Side-chain recognition in a minibinder for a DUF222 protein

The target is a DUF222 domain-containing protein from Pseudonocardiaceae.

Target sequence: MTTMTTPPDAVPTDTTIAELAAALRRDAAGFLPAMAAVELLIAHRHWLSRGPFRRGCVCWLPDDDEGPAVATIDWAATVALLNAKIPGEPVGDTDSERGVLAVAASIAAGHPCDLGSALLACDTTNVGRIADAVRTAGGAR

Starting binder sequence: SVDKKKLQKVAYETKIRLRALLALLGGRDISLAELYDMVRDVFLAEARKEGLDVEDPEVKEAFEMVFKMAIRMLKVEKRRN

Computed backbone of the complex, before any changes:
């Protein structure tokens, strides 16, 4: 693991989940797969509160005279986070949580995902959220 | 007419690649002209992958929006220095 410095576009530490969600929605607006992935993570409520994800996988663009703040998920960094082997990390994420994130990255950016394993790890509620994301990404209702 | 789903994909993916490139440059002082060339090169590469007509006014408008976003990203990078 390389030494990590806070990137200049890191999400401010005092940014609420609601503020982050709004900024992510602004970024994804108009591109159905990105919207689907963002809404999946918002509904799931796990990854947007996780420090390693916010610091390593989310790029923050503060509000300025051109517009309100925007947040973008770096899906390649997200996959790198999922693939990191950090046994005994103080913050252990479950197979279900990792599955939801993997599905989001697959929808938004085409990264390979073992969908069967992800669904098997999820409870009925999260299976439903994944199904909603699939419908949204394809423009189905 | 332009395929709006593909155009929005191009805009989204271009923004992601630009953030990665600007982070890699690590606060190097790049001019607005250099930024424009960078954004144009990345945007055109993505647009060609999707078969978009780069002369279409909607495609040009999307490019301008992405370039405005890149300017905001550069401002953030410069504040580090």
């Amino acid at each position: 693991m390389t030494t990590m410095t806070t990137p200049p576009d890191a999400v401010p530490t005092d940014t609420t989940i609601a503020e982050l969600a709004a900024a992510l929605r602004r970024d994804a607006a108009g591109f159905l797969p990105a919207m689907a992935a963002v809404e999946l993570l918002i509904a799931h409520r796990h990854w947007l509160s996780r420090g390693p994800f916010r610091r390593g996988c989310v790029c923050w663009l503060p509000d300025d005279d051109e517009g309100p703040a925007v947040a973008t998920i770096d899906w390649a960094a997200t996959v790198a986070l999922l693939n990191a082997k950090i046994p005994g990390e103080p913050v252990g994420d479950t197979d279900s949580e990792r599955g939801v994130l993997a599905v989001a990255a697959s929808i938004a950016a085409g990264h390979p995902c073992d969908l069967g394993s992800a669904l098997l790890a999820c409870d009925t509620t999260n299976v439903g959220r994944i199904a909603d994301a699939v419908r949204t990404a394809g423009g189905a209702r | 007419s332009v395929d709006k789903k593909k155009l929005q994909k191009v805009a989204y993916e271009t923004k992601i690649r630009l953030r990665a490139l600007l982070a890699l440059l690590g606060g190097r002082d790049i001019s607005l002209a250099e930024l424009y060339d960078m954004v144009r090169d990345v945007f055109l590469a993505e647009a060609r992958k999707e078969g978009l007509d780069v002369e279409d006014p909607e495609v040009k408008e999307a490019f301008e929006m992405v370039f405005k976003m890149a300017i905001r990203m550069l401002k953030v990078e410069k504040r580090r220095n």

All structures and changes in binding described here come from computation rather than measurement.

The first variant carries I16->Q in the binder's first helix, where isoleucine only grazes the target's T72 and W75. The predicted consequence is a large improvement in binding. Glutamine hydrogen bonds to the target's T72 and to the backbone of I73. Its amide probably satisfies polar groups at the edge of a strand, which a hydrocarbon side chain cannot do. This variant becomes the working design.

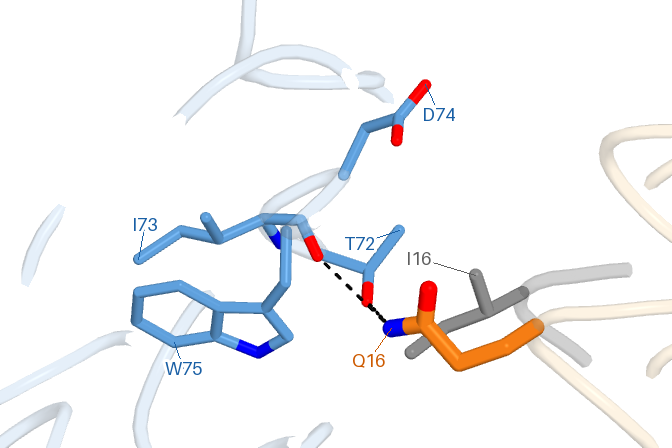
I16->Q beside the target's T72, I73 and W75, with the old side chain gray, the new one orange and target residues blue. These views use one predicted model apiece and draw its polar contacts as dashes; a bond that most other predictions lack is treated as absent in the text.

K5->Q, earlier in the same helix, replaces a lysine that brushes the target's F31, L32 and G138. Per the model, it greatly enhances recognition. Glutamine lies against the target's L32 and hydrogen bonds to the backbone of G30 and L32. An amide can both donate and accept hydrogen bonds, which likely suits this stretch of main chain. The mutation is kept.

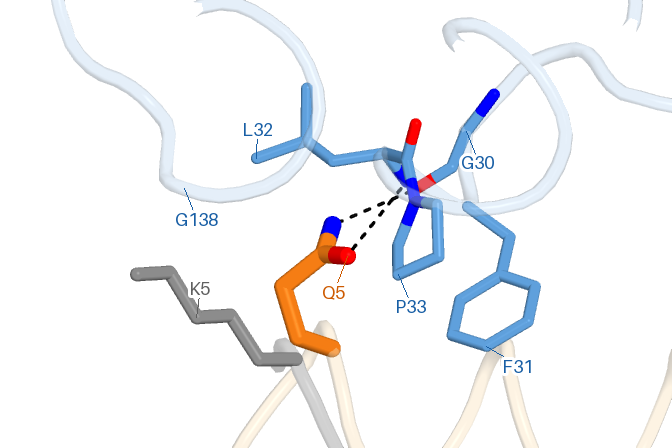
K5->Q with the target's G30, F31, L32 and G138.

Q5->M exchanges that glutamine, bonded to the target's G30 and L32, for a nonpolar residue of similar length. When it is modeled, the complex is destabilized. Methionine rests on the target's F31 and L32, but the backbone bonds vanish, and the binder's R72 no longer packs against the target's G67. Nonpolar contact apparently cannot replace the amide, so Q5 stays.

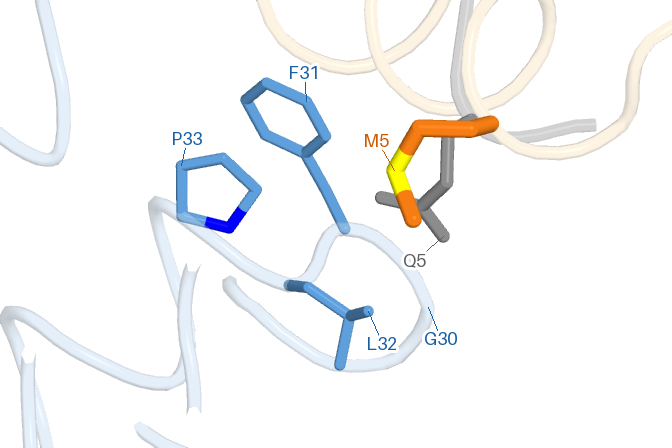
Q5->M with the target's G30, F31 and L32.

The next variant combines Q8->A, E13->Q and A23->K in the first helix with D53->S in a loop. Of the old residues, only Q8 has steady contacts, with the target's G30 and F31. The calculation suggests better binding. A8 still meets the target's F31, Q13 just reaches A108, and K23 forms salt bridges with D9 and D74, while S53 stays clear of the target. The salt bridges and the removal of acidic groups may both suit an acidic target, but no mutation can be credited alone. All four enter the working design.

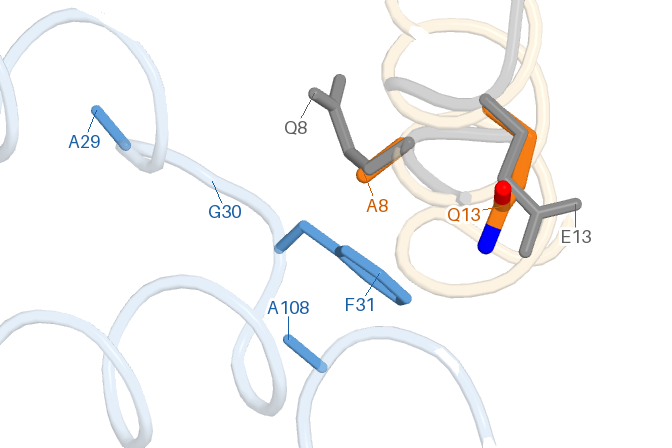
Q8->A and E13->Q with the target's G30, F31 and A108.

Q5->T puts a short, branched polar residue in place of the glutamine that bonds to the backbone of the target's G30 and L32. Predicted binding worsens. Threonine makes only glancing contact with the target's F31, although the binder's A8 now meets G30. The hydroxyl probably cannot reach the backbone, so polarity alone seems insufficient. Q5 is retained.

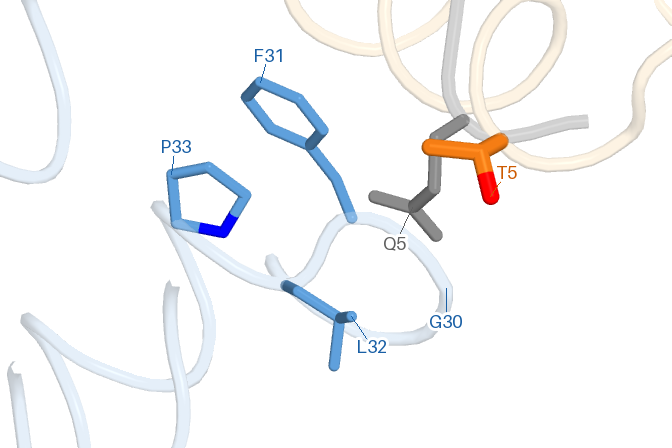
Q5->T with the target's G30, F31 and L32.

R40->K alters a residue in the binder's second helix that has no lasting contact with the target. According to the model, recognition is probably left intact. Lysine makes no contact either, and it preserves the charge. The working design keeps R40.

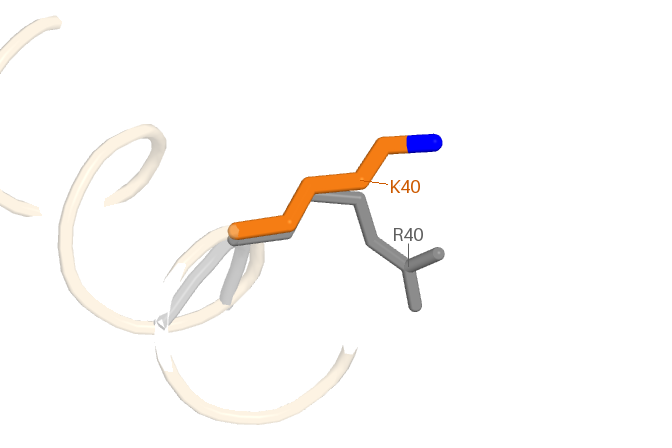
R40->K, with no target residue near enough to be drawn.

Another variant joins K9->R in the first helix to R72->W, K75->S and R79->E in the third. The binder's K9 rests on the target's F31, R79 skims P62, and K75 has no steady partner. The binder's R72 lies against the target's L61 and D64, forms a salt bridge with D64, and hydrogen bonds to the backbone of P62, G67 and P68. Once these mutations are modeled, the complex is severely destabilized.

Tryptophan sits on the target's L61 and P62 but reproduces none of arginine's polar bonds. R9 keeps the target's F31, E79 meets P8, and S75 remains unengaged. The binder's Q5 loses its backbone bonds and Q16 its bond to the target's T72, while R19 and K68 gain salt bridges to the target's D9 and D64, respectively. Losing R72 is a plausible cause, though it is not isolated here. The variant is discarded.

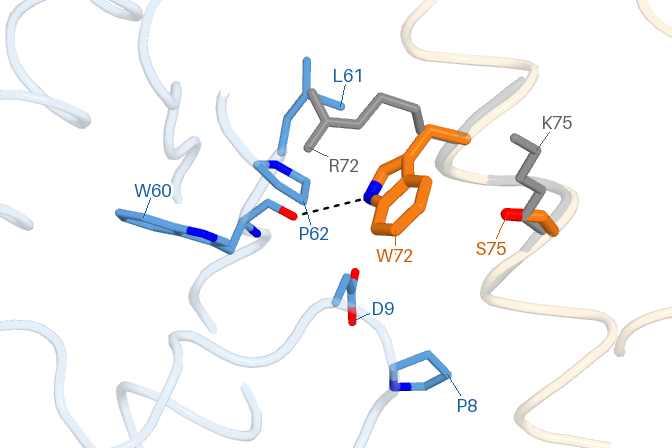
R72->W and K75->S near the target's D9, L61 and P62, with the old binder laid onto the new pose.

R72->A, V76->A, R79->L and R80->G together change the binder's C-terminal end. Here R72 grips the target's loop from P62 to P68, V76 contacts P8, D9, L61 and P62, R79 skims P62, and R80 leans on P8. The calculation points to poorer binding. A72 only brushes the target's D9 and W60, A76 keeps just D9, L79 meets P8, and G80 has no partner. The binder shifts, bringing Y12 against the target's D27 and A28 and undoing the interactions of Q5. Smaller side chains probably leave the third helix poorly anchored, though the individual effects cannot be separated. None of these mutations is kept.

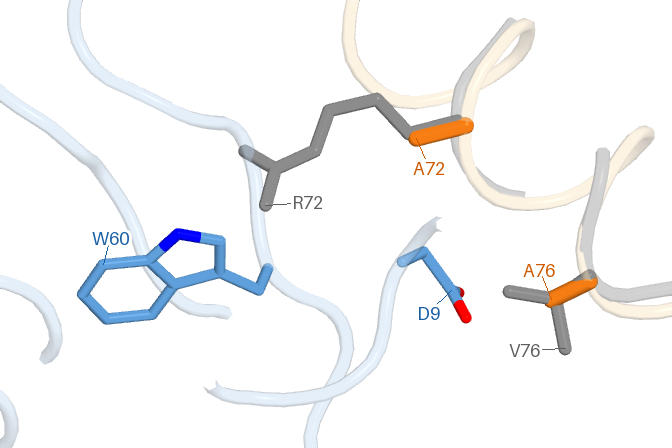
R72->A and V76->A near the target's D9 and W60, with the old binder laid onto the new pose.

G26->A adds a methyl group at a binder loop position with no steady target contact. Binding is predicted to hold. Alanine also stays off the target, and although the binder's K23 loses its salt bridge to the target's D74, that pairing appears dispensable. G26 remains.

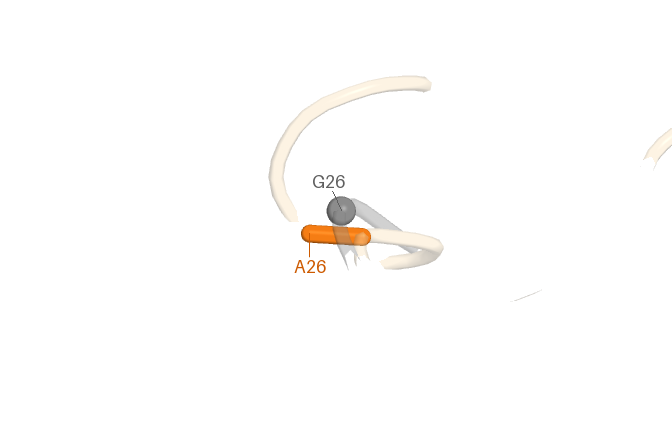
G26->A, with no target residue within drawing range.

Y12->R replaces a first-helix tyrosine that nestles against the target's F31, A34 and W75 and hydrogen bonds to W75. Per the model, recognition is greatly impaired. Arginine lies against the target's A109 instead, and the binder moves: A8 meets the target's P33, A11 and A62 meet F31, and Q5 loses its hold. A flexible, charged chain is probably a poor substitute for a ring in this largely nonpolar site. Y12 stays.

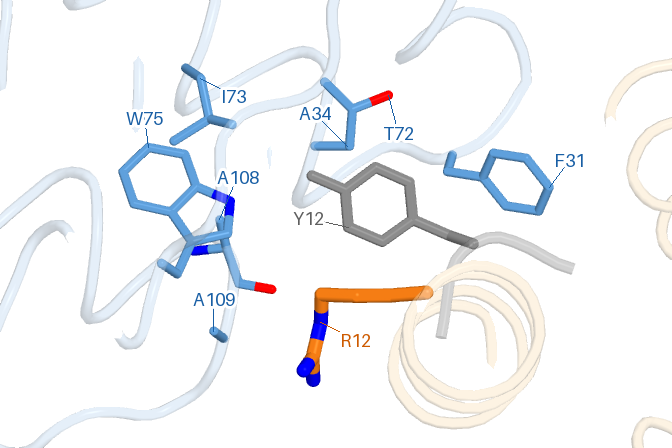
Y12->R with the target's F31, A34, W75 and A109.

M69->L changes a third-helix methionine that rests on the target's L61. The modeled complex is essentially unaffected. Leucine makes the same contact, although the binder's V76 loses touch with L61. Either hydrophobic side chain seems adequate, and the working design keeps M69.

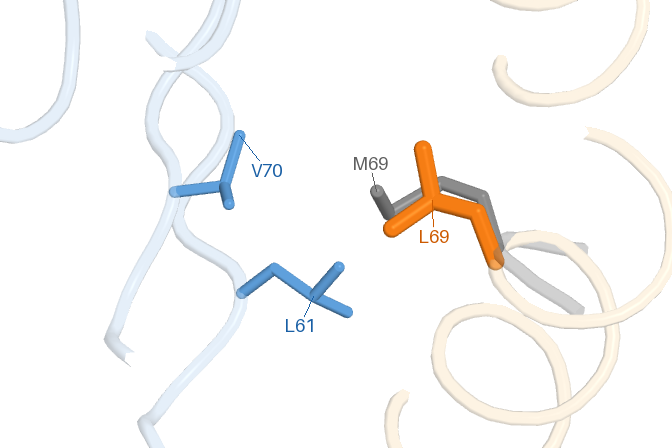
M69->L with the target's L61 and V70.

Q5->L revisits the glutamine bonded to the backbone of the target's G30 and L32. The prediction suggests weaker binding. Leucine lies against the target's F31 and L32, and the binder's A8 gains contact with G30, but the hydrogen bonds are gone. Lysine, methionine, threonine and leucine all lack these bonds and all fare worse than glutamine, suggesting a need for an amide with sufficient reach. Q5 stays.

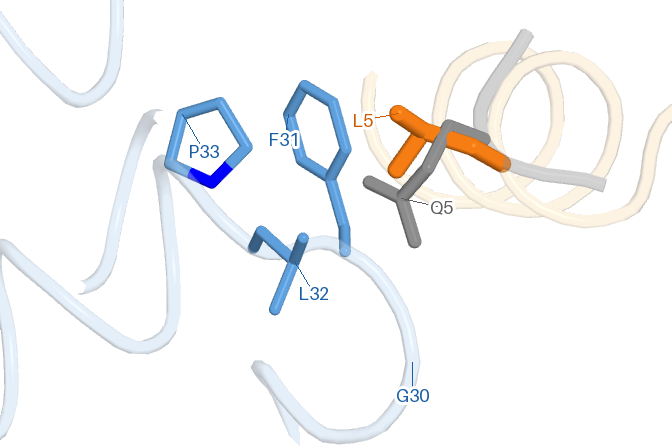
Q5->L with the target's G30, F31 and L32.

R80->I replaces the arginine in the binder's tail that leans on the target's P8. Predicted binding changes little. Isoleucine covers the same proline, so the contact probably needs no charge. The mutation is not adopted.

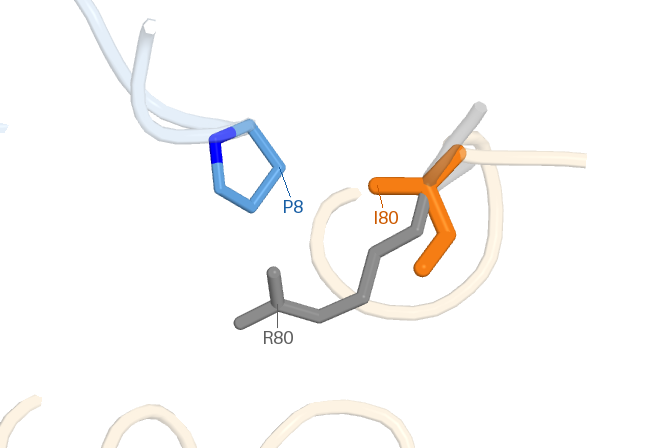
R80->I with the target's P8.

K15->A removes a first-helix lysine that forms a salt bridge with the target's D27 and hydrogen bonds to its backbone. The model indicates that recognition probably remains intact. Alanine has no steady contact, so the lost bonds do not explain the result. Water may compete for these groups, and the binder's R19 also pairs with D27 in the working design. K15 is retained.

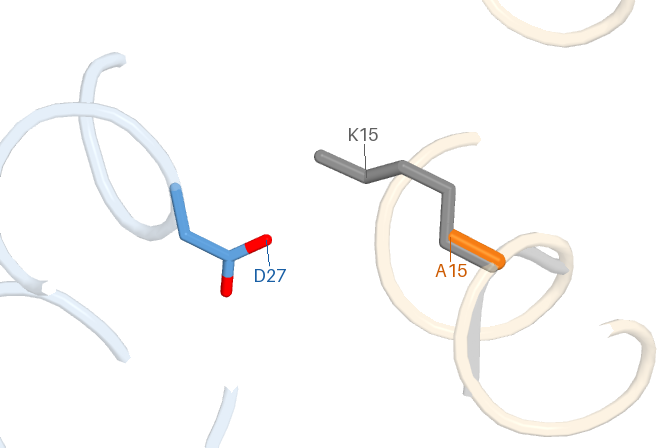
K15->A with the target's D27.

K9->R, now made alone, changes the lysine lying on the target's F31. When it is modeled, the complex is about as stable as before. Arginine keeps that contact, and the binder's K23 again gives up the target's D74 without evident cost. This mutation by itself therefore does not account for the decline of the earlier variant containing R72->W. K9 stays.

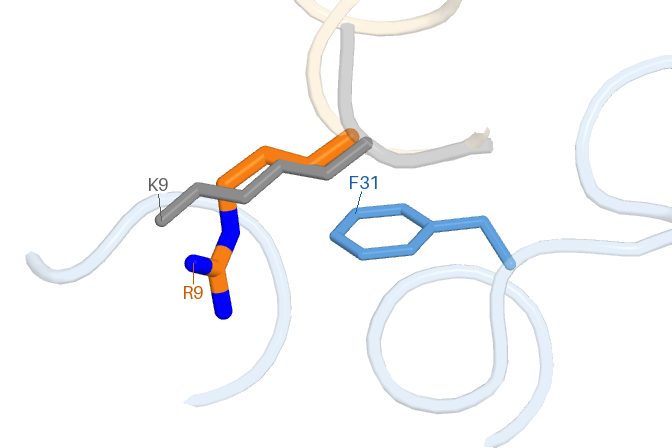
K9->R with the target's F31.

Q5->K, A8->V, Y12->K and E77->P are made together. The binder's Q5 bonds to the target's G30 and L32, A8 touches F31, Y12 sits among F31, A34 and W75, and E77 lies near the like-charged D9. The calculation suggests far poorer binding. No reliable placement of the binder emerges, so new contacts cannot be assigned. Replacing Q5 or Y12 was unfavorable in single mutations, and proline may distort the third helix, but the blame cannot be apportioned. The variant is set aside.

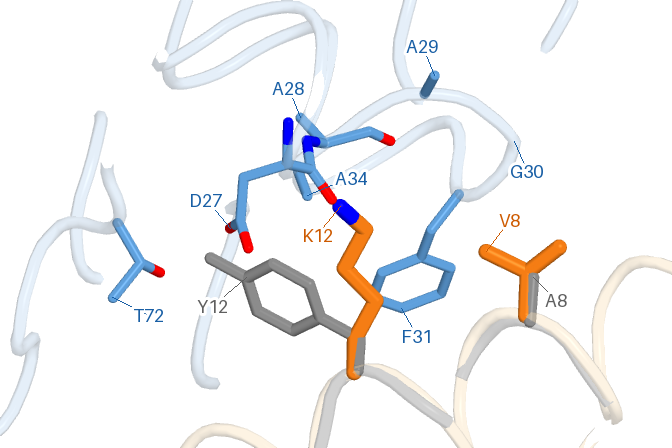
Y12->K and A8->V near the target's D27, F31 and A34, with the variant laid onto the earlier design's pose.

The best design overall carries K5->Q, Q8->A, E13->Q, I16->Q, A23->K and D53->S. It is predicted to bind far better than the starting design, with a confidently modeled interface.

Final binder sequence: SVDKQKLAKVAYQTKQRLRALLKLLGGRDISLAELYDMVRDVFLAEARKEGLSVEDPEVKEAFEMVFKMAIRMLKVEKRRN

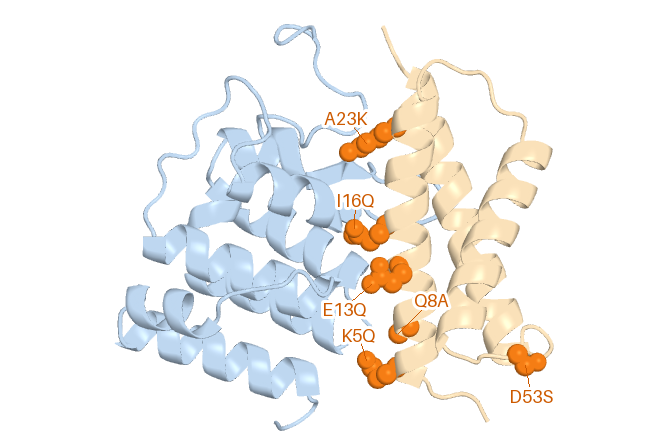
The final complex, with the target pale blue, the binder pale orange and side chains that differ from the start as orange spheres.

For this target, the predictions favor a first helix with glutamine at position 5 for the backbone of the target's G30 and L32, tyrosine at 12 for the site formed by F31, A34 and W75, and glutamine at 16 for T72 and I73. Alanine at 8 and lysine at 23 belong to a favorable combination. On the third helix, they favor keeping arginine at 72 for the target's loop around D64 and valine at 76 near L61 and P62, though the evidence comes only from combined mutations. Position 69 accepts methionine or leucine, 9 lysine or arginine, and 80 arginine or isoleucine, while the salt bridge at 15 appears optional. The changes to avoid, on these predictions, are short, nonpolar or basic residues at 5, a basic residue in place of Y12, and wholesale trimming of the third helix's contact face.